A nanobody against an acyl-CoA thioester hydrolase from Rubritalea

The surface that this nanobody came to cover on its target, an acyl-CoA thioester hydrolase from Rubritalea, took in the N-terminal tail, parts of the neighboring strands and stretches of two helices. All structures and binding outcomes here were computed from models of the interface, and none was measured.

The target sequence was: MKEFPVYERRVQFCDTDMARIVHFSKVLCMVEEAEHALLHDIGVPAVDRDGGFPKVHVEIDYRSPLRYRDIAAIQFRLLEVGSKSLSYGFRIYVGERLAAEGRITTVLIDMEGKSRVISDEWRQTLSEYVADWEDVGQLGA

The 114-residue nanobody started as: QVQLVESGGGLVQAGGSLRLSCAASGSNIGLFRSGWYRQAPGKQRELVAAIYRLSNPKYADSVKGRFTLSRDNAKNTVYLQMNSLKPEDTAVYYCNVQRLKNYWGQGTQVTVSS

Residues are numbered sequentially along each chain, without an antibody numbering scheme. Every substitution was made in the nanobody, and each mutant was compared with the parent sequence, meaning the best design up to that point. The starting design could not be placed on the target with confidence.

The first mutant combined Leu31 to Phe in CDR1 with Gln98 to Ile in CDR3, and its predicted binding trailed that of the parent sequence. One substitution added an aromatic ring and the other removed a polar amide, but neither design had a reliable placement, so no contacts could explain the result.

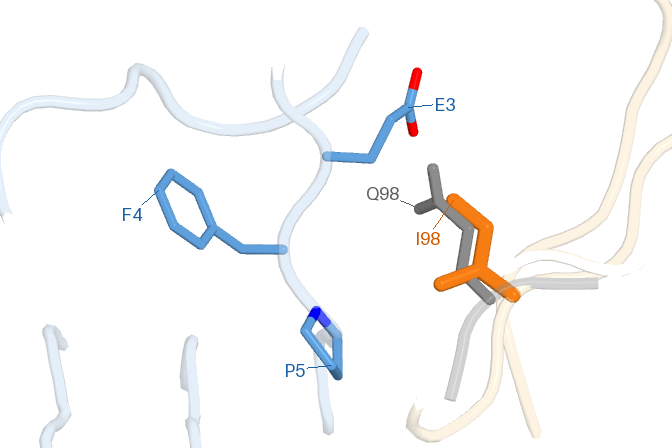
Gln98 to Ile near target Glu3, Phe4 and Pro5, with the old side chain in gray, the new one in orange and target residues in blue. Each close-up shows one of several predicted models, with close polar atoms joined by dashes; the text goes by what most predictions agree on, which may be fewer bonds.

Arg53 to His, in CDR2, seemed to hurt predicted binding. A long, positive side chain became a shorter, mostly neutral ring. The binding mode remained uncertain, leaving the cause open.

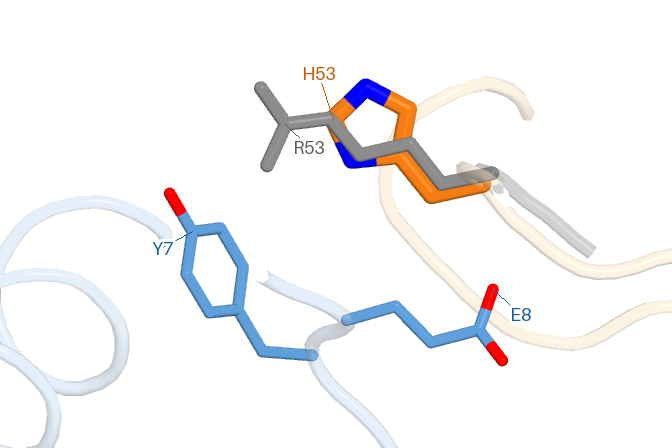
Arg53 to His beside target Tyr7 and Glu8.

With Leu54 to Met, also in CDR2, one would have expected weaker binding than with the parent sequence. Methionine is hydrophobic too, though unbranched and more flexible. Again there was no trustworthy complex to interpret.

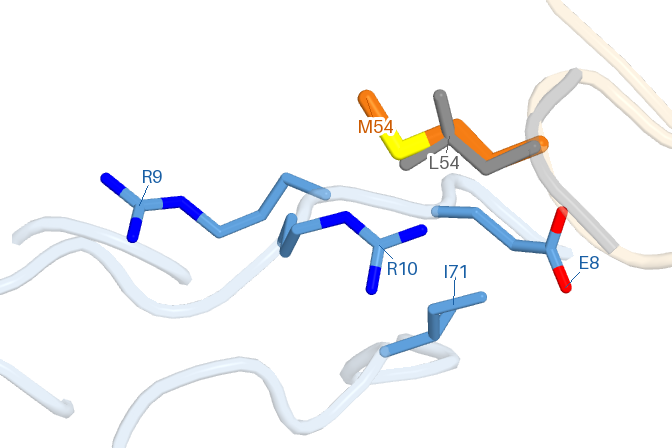
Leu54 to Met with target Glu8, Arg9, Arg10 and Ile71.

For Tyr103 to His in CDR3, predicted affinity improved greatly over the parent sequence. A well-defined complex appeared, with His103 resting against target Tyr129. The smaller ring may have fitted there more easily, although the tyrosine had no reliable contacts for comparison. His103 was carried forward.

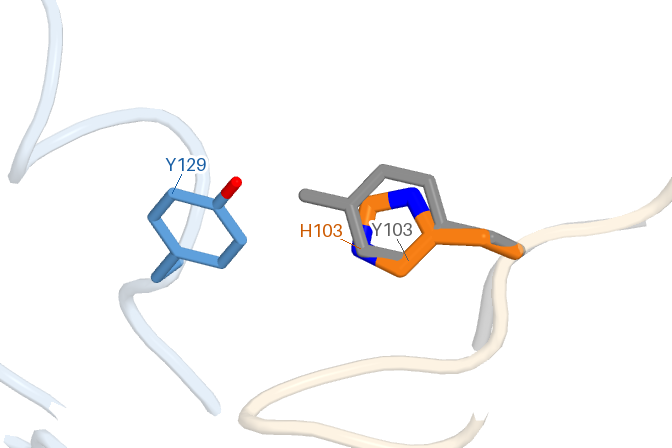
Tyr103 to His next to target Tyr129.

Predicted binding by the Ser27 to Arg mutant fell far behind that of the new parent sequence. Ser27, in CDR1, had hydrogen-bonded to target Asp41, and with arginine the complex became uncertain. Although its charge complements aspartate, arginine was perhaps too long to replace a small, close-range partner.

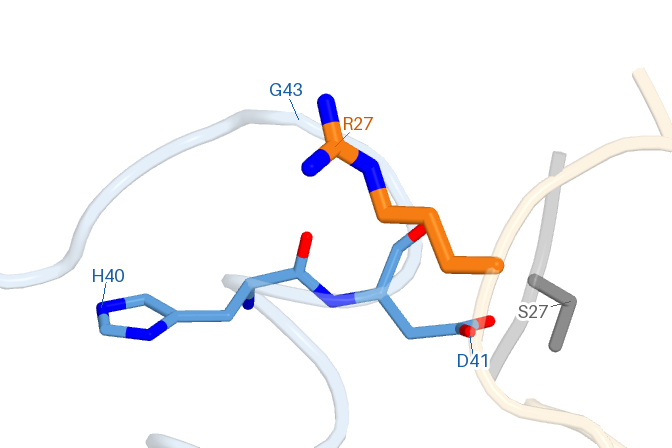
Ser27 to Arg near target His40, Asp41 and Gly43.

Arg99 to Gln, in CDR3, appeared to hurt badly in the prediction. Arg99 had lain against target Asp41, forming a salt bridge with it and hydrogen bonds to its backbone and to target Tyr129. Neutral glutamine gave no dependable complex, though that alone did not show the salt bridge to be necessary.

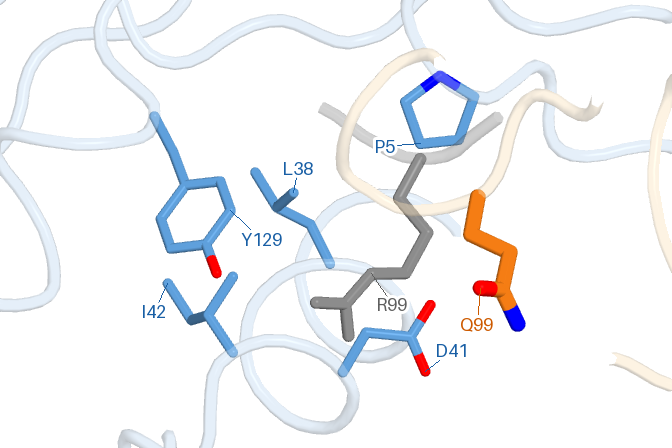
Arg99 to Gln among target Pro5, Leu38, Asp41, Ile42 and Tyr129.

The Arg99 to Lys mutant would likewise have been expected to bind far more weakly than the parent sequence. Lysine kept the charge, yet no convincing arrangement replaced arginine's contacts with target Asp41 and Tyr129. A positive charge here was evidently not sufficient.

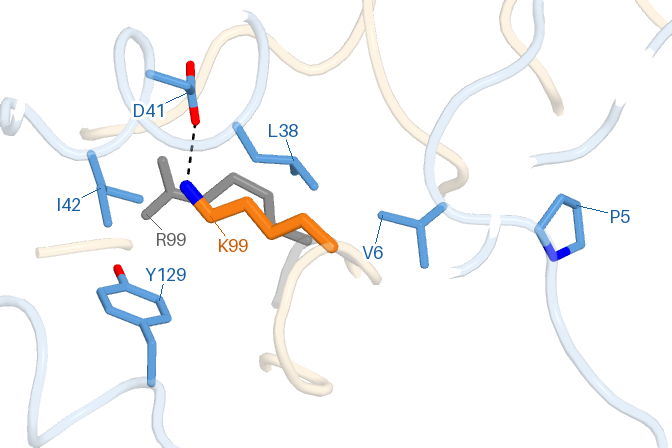
Arg99 to Lys among target Pro5, Val6, Leu38, Asp41, Ile42 and Tyr129.

With Arg33 to His in CDR1, predicted affinity dropped sharply from that of the parent sequence. Arg33 had only grazed target Glu3 and Val6, yet the mutant lost its defined placement. Such light contacts did not account for so large an effect.

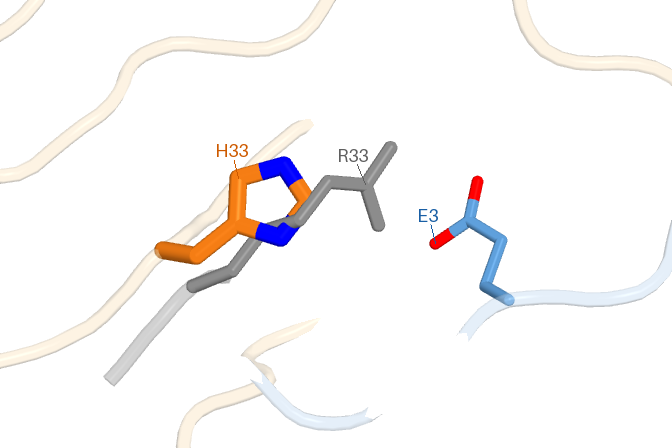
Arg33 to His near target Glu3.

Modeled binding by the Lys101 to Leu mutant, altered in CDR3, lagged far behind that of the parent sequence. Lys101 had packed against target Glu128 and Tyr129 and formed a salt bridge with Glu128. Leucine could not be placed reliably, perhaps because this helix suited a long side chain with a polar tip.

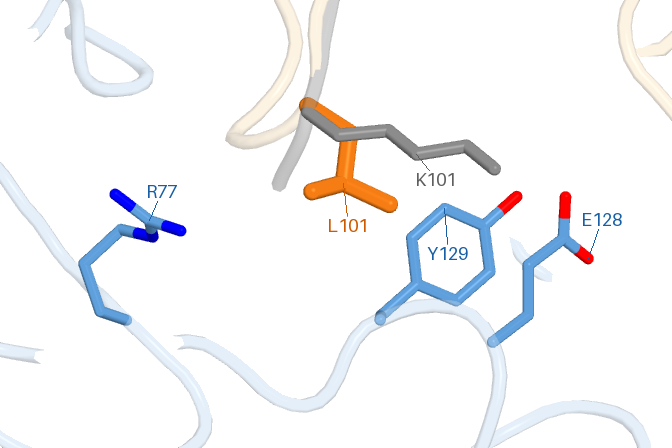
Lys101 to Leu, overlaid on the parent's pose, with target Arg77, Glu128 and Tyr129.

Ser55 to Lys, in CDR2, seemed very damaging to predicted binding. Ser55 had hydrogen-bonded to target Glu8 through both its backbone and its side chain, and lysine left the complex unresolved. The short hydroxyl probably offered a geometry that an opposite charge could not replace.

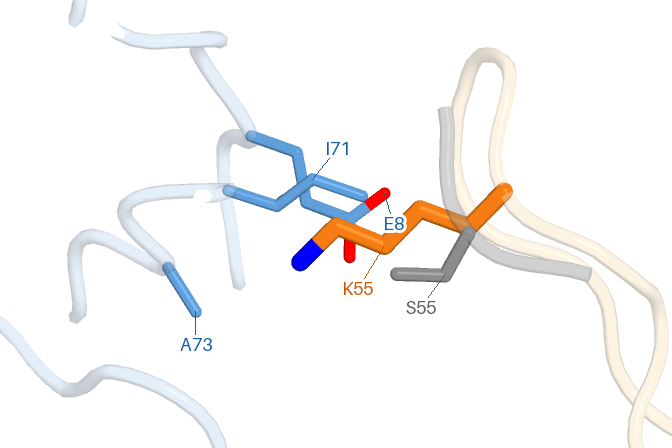
Ser55 to Lys, overlaid on the parent's pose, with target Glu8, Ile71 and Ala73.

Given Leu54 to Ile in CDR2 together with Gln98 to Ala in CDR3, one would have expected much tighter binding than from the parent sequence. Ile54 kept leucine's backbone hydrogen bond to target Glu8 and its packing against Glu8, Arg9, Arg10 and Ile71. Gln98 had rested on target Pro5, whereas Ala98 just brushed Val6.

The nanobody also shifted. Its Phe32 gained packing on target Ala37, and its Arg33 gained packing on target Phe4 and a backbone-to-backbone hydrogen bond with Val6, while its Arg53 lost a backbone hydrogen bond to target Glu8. The smaller alanine may have let CDR1 settle closer, but neither substitution was tested alone. Both were carried forward.

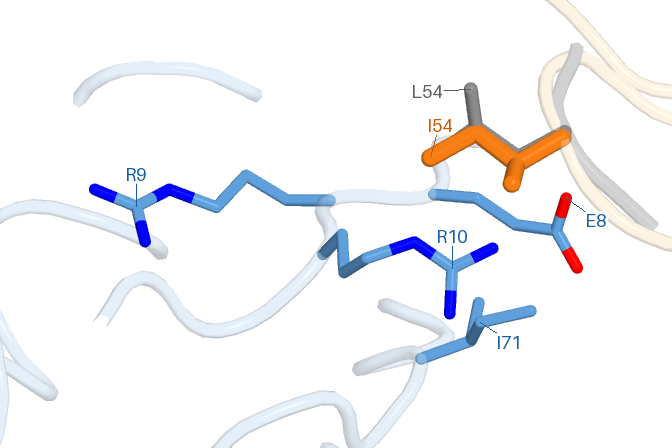
Leu54 to Ile against target Glu8, Arg9, Arg10 and Ile71.

For Leu31 to Pro in CDR1 paired with Ser55 to Lys in CDR2, predicted affinity was greatly diminished relative to this new parent sequence. Leu31 had only skimmed target Val6 and Tyr7, while Ser55 still held Glu8, and the mutant had no clear placement. Lys55 had already fared poorly alone, so proline's effect could not be judged.

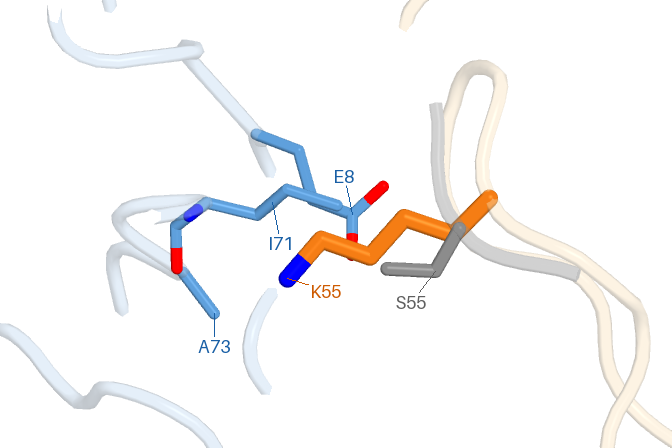
Ser55 to Lys from the double mutant, overlaid on the parent's pose, with target Glu8, Ile71 and Ala73.

Predicted binding by the CDR1 mutant carrying Ser27 to Leu and Leu31 to Tyr fell well short of the parent sequence, and the complex became uncertain. Leucine's side chain could not replace serine's hydrogen bond to target Asp41, and tyrosine added bulk where Leu31 had lightly met target Val6 and Tyr7. Either could have been responsible.

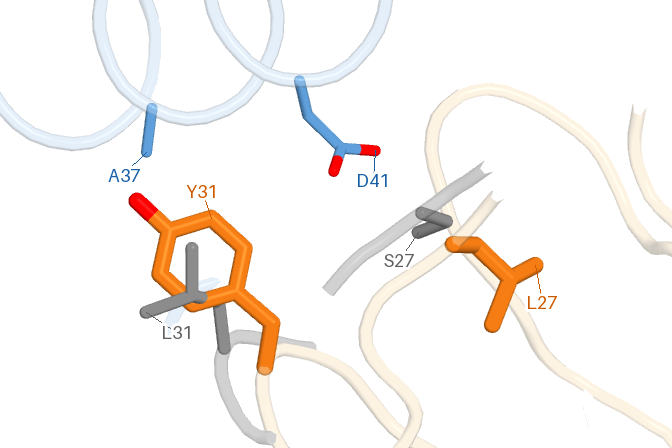
Leu31 to Tyr and Ser27 to Leu, with target Ala37 and Asp41.

Ser55 to Gly in CDR2, combined with Asn102 to Arg in CDR3, appeared to do great harm to predicted binding. Glycine removed the hydroxyl that had engaged target Glu8, and arginine replaced an amide that had packed on target Phe4 and hydrogen-bonded to the backbone of Asp135. No reliable complex remained, and the two effects could not be separated.

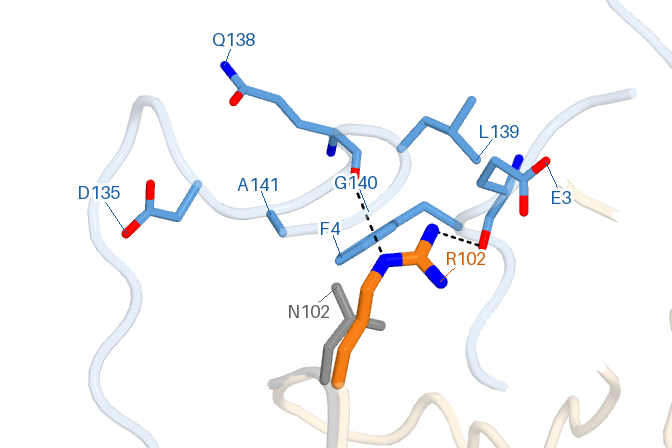
Asn102 to Arg near target Glu3, Phe4, Asp135 and the residues from Gln138 to Ala141.

With Arg99 to Tyr in CDR3, one would have expected far weaker binding than with the parent sequence. Arg99 now packed on target Leu38 while retaining its polar contacts with Asp41 and Tyr129. The model could not settle the mutant, possibly because a rigid ring fitted poorly between those helices.

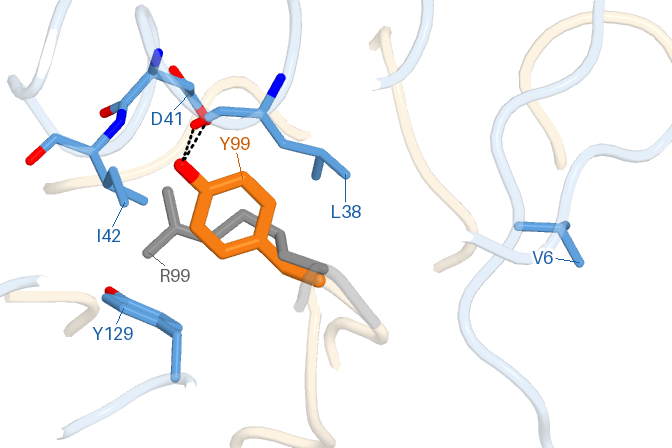
Arg99 to Tyr among target Val6, Leu38, Asp41, Ile42 and Tyr129.

For Arg99 to Thr, predicted affinity improved over the parent sequence. Threonine gave up arginine's salt bridge and hydrogen bonds and made only glancing contact with target Val6, Leu38, Asp41, Phe76, Arg77 and Tyr129. Elsewhere, nanobody Trp104 gained packing on target Met1, and nanobody Lys101 lost its salt bridge to target Glu128.

Neither salt bridge was therefore essential in the model. Perhaps a compact residue fitted comfortably where glutamine, lysine and tyrosine brought bulk without arginine's compensating bonds, though the contacts did not fully explain the gain. Thr99 was carried forward.

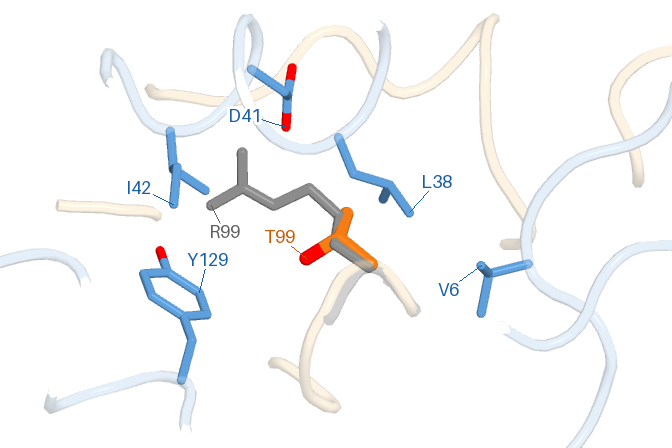
Arg99 to Thr among target Val6, Leu38, Asp41, Ile42 and Tyr129.

Computed binding by the mutant with Ser27 to Tyr and Phe32 to Arg, both in CDR1, trailed the updated parent sequence by a wide margin. Ser27 had bonded to target Asp41, and Phe32 had nestled against Tyr7, Ala37, Leu38 and Asp41. The defined complex disappeared, plausibly through bulk at position 27, charge on a largely hydrophobic patch, or both.

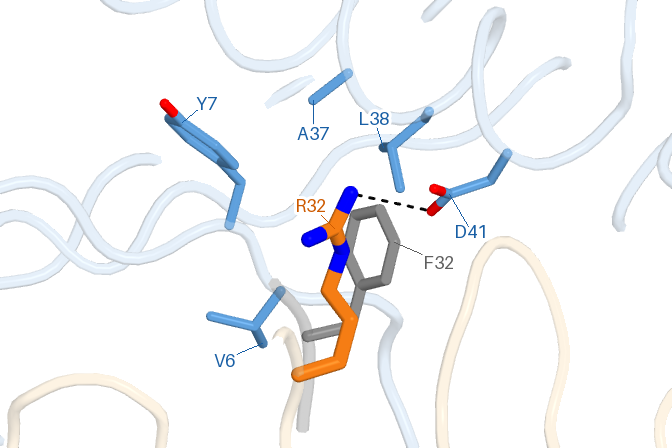
Phe32 to Arg with target Val6, Tyr7, Ala37, Leu38 and Asp41.

The best design overall carried Leu54 to Ile, Gln98 to Ala, Arg99 to Thr and Tyr103 to His. It had a confidently modeled interface and was predicted to bind far better than the starting design.

Its sequence was: QVQLVESGGGLVQAGGSLRLSCAASGSNIGLFRSGWYRQAPGKQRELVAAIYRISNPKYADSVKGRFTLSRDNAKNTVYLQMNSLKPEDTAVYYCNVATLKNHWGQGTQVTVSS

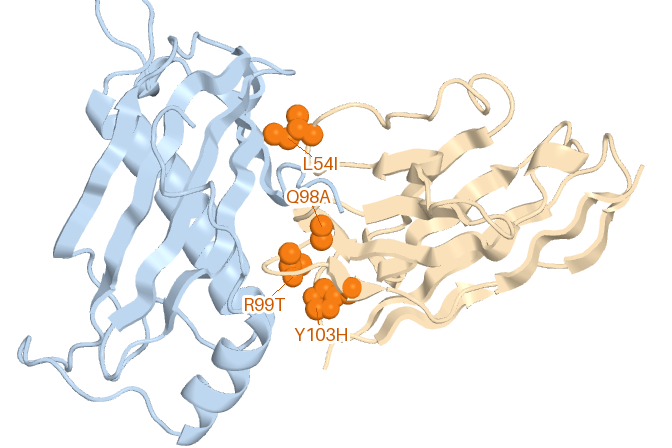
The final complex, with the target in pale blue, the nanobody in pale orange and the side chains that differ from the start as orange spheres.

Along the target's first strand, the predictions favored hydrogen bonding backed by packing. Nanobody Arg33 paired with the backbone of target Val6, Arg53 engaged target Tyr7 and Glu8, and branched, hydrophobic Ile54 covered the target from Glu8 to Arg10 as well as Ile71. Small hydroxyls, Ser55 and Ser27, suited the target's acidic Glu8 and Asp41, respectively.

Around target Leu38, the models favored hydrophobic side chains, supplied by Phe32 and Leu100, the latter also reaching target Phe76, Arg77 and Tyr129. Compact His103 and long Lys101 rested on that tyrosine, while framework Tyr37 and Trp104 covered target Met1. Small residues were favored at nanobody positions 99 and 98, although Ala98 was only tested alongside Ile54.

The predictions argued against enlarging either serine, even to add a complementary charge, and against histidine at 33 or 53, methionine at 54, leucine at 101, and glutamine, lysine or tyrosine at 99. On this surface, they appeared to favor a close fit over additional salt bridges.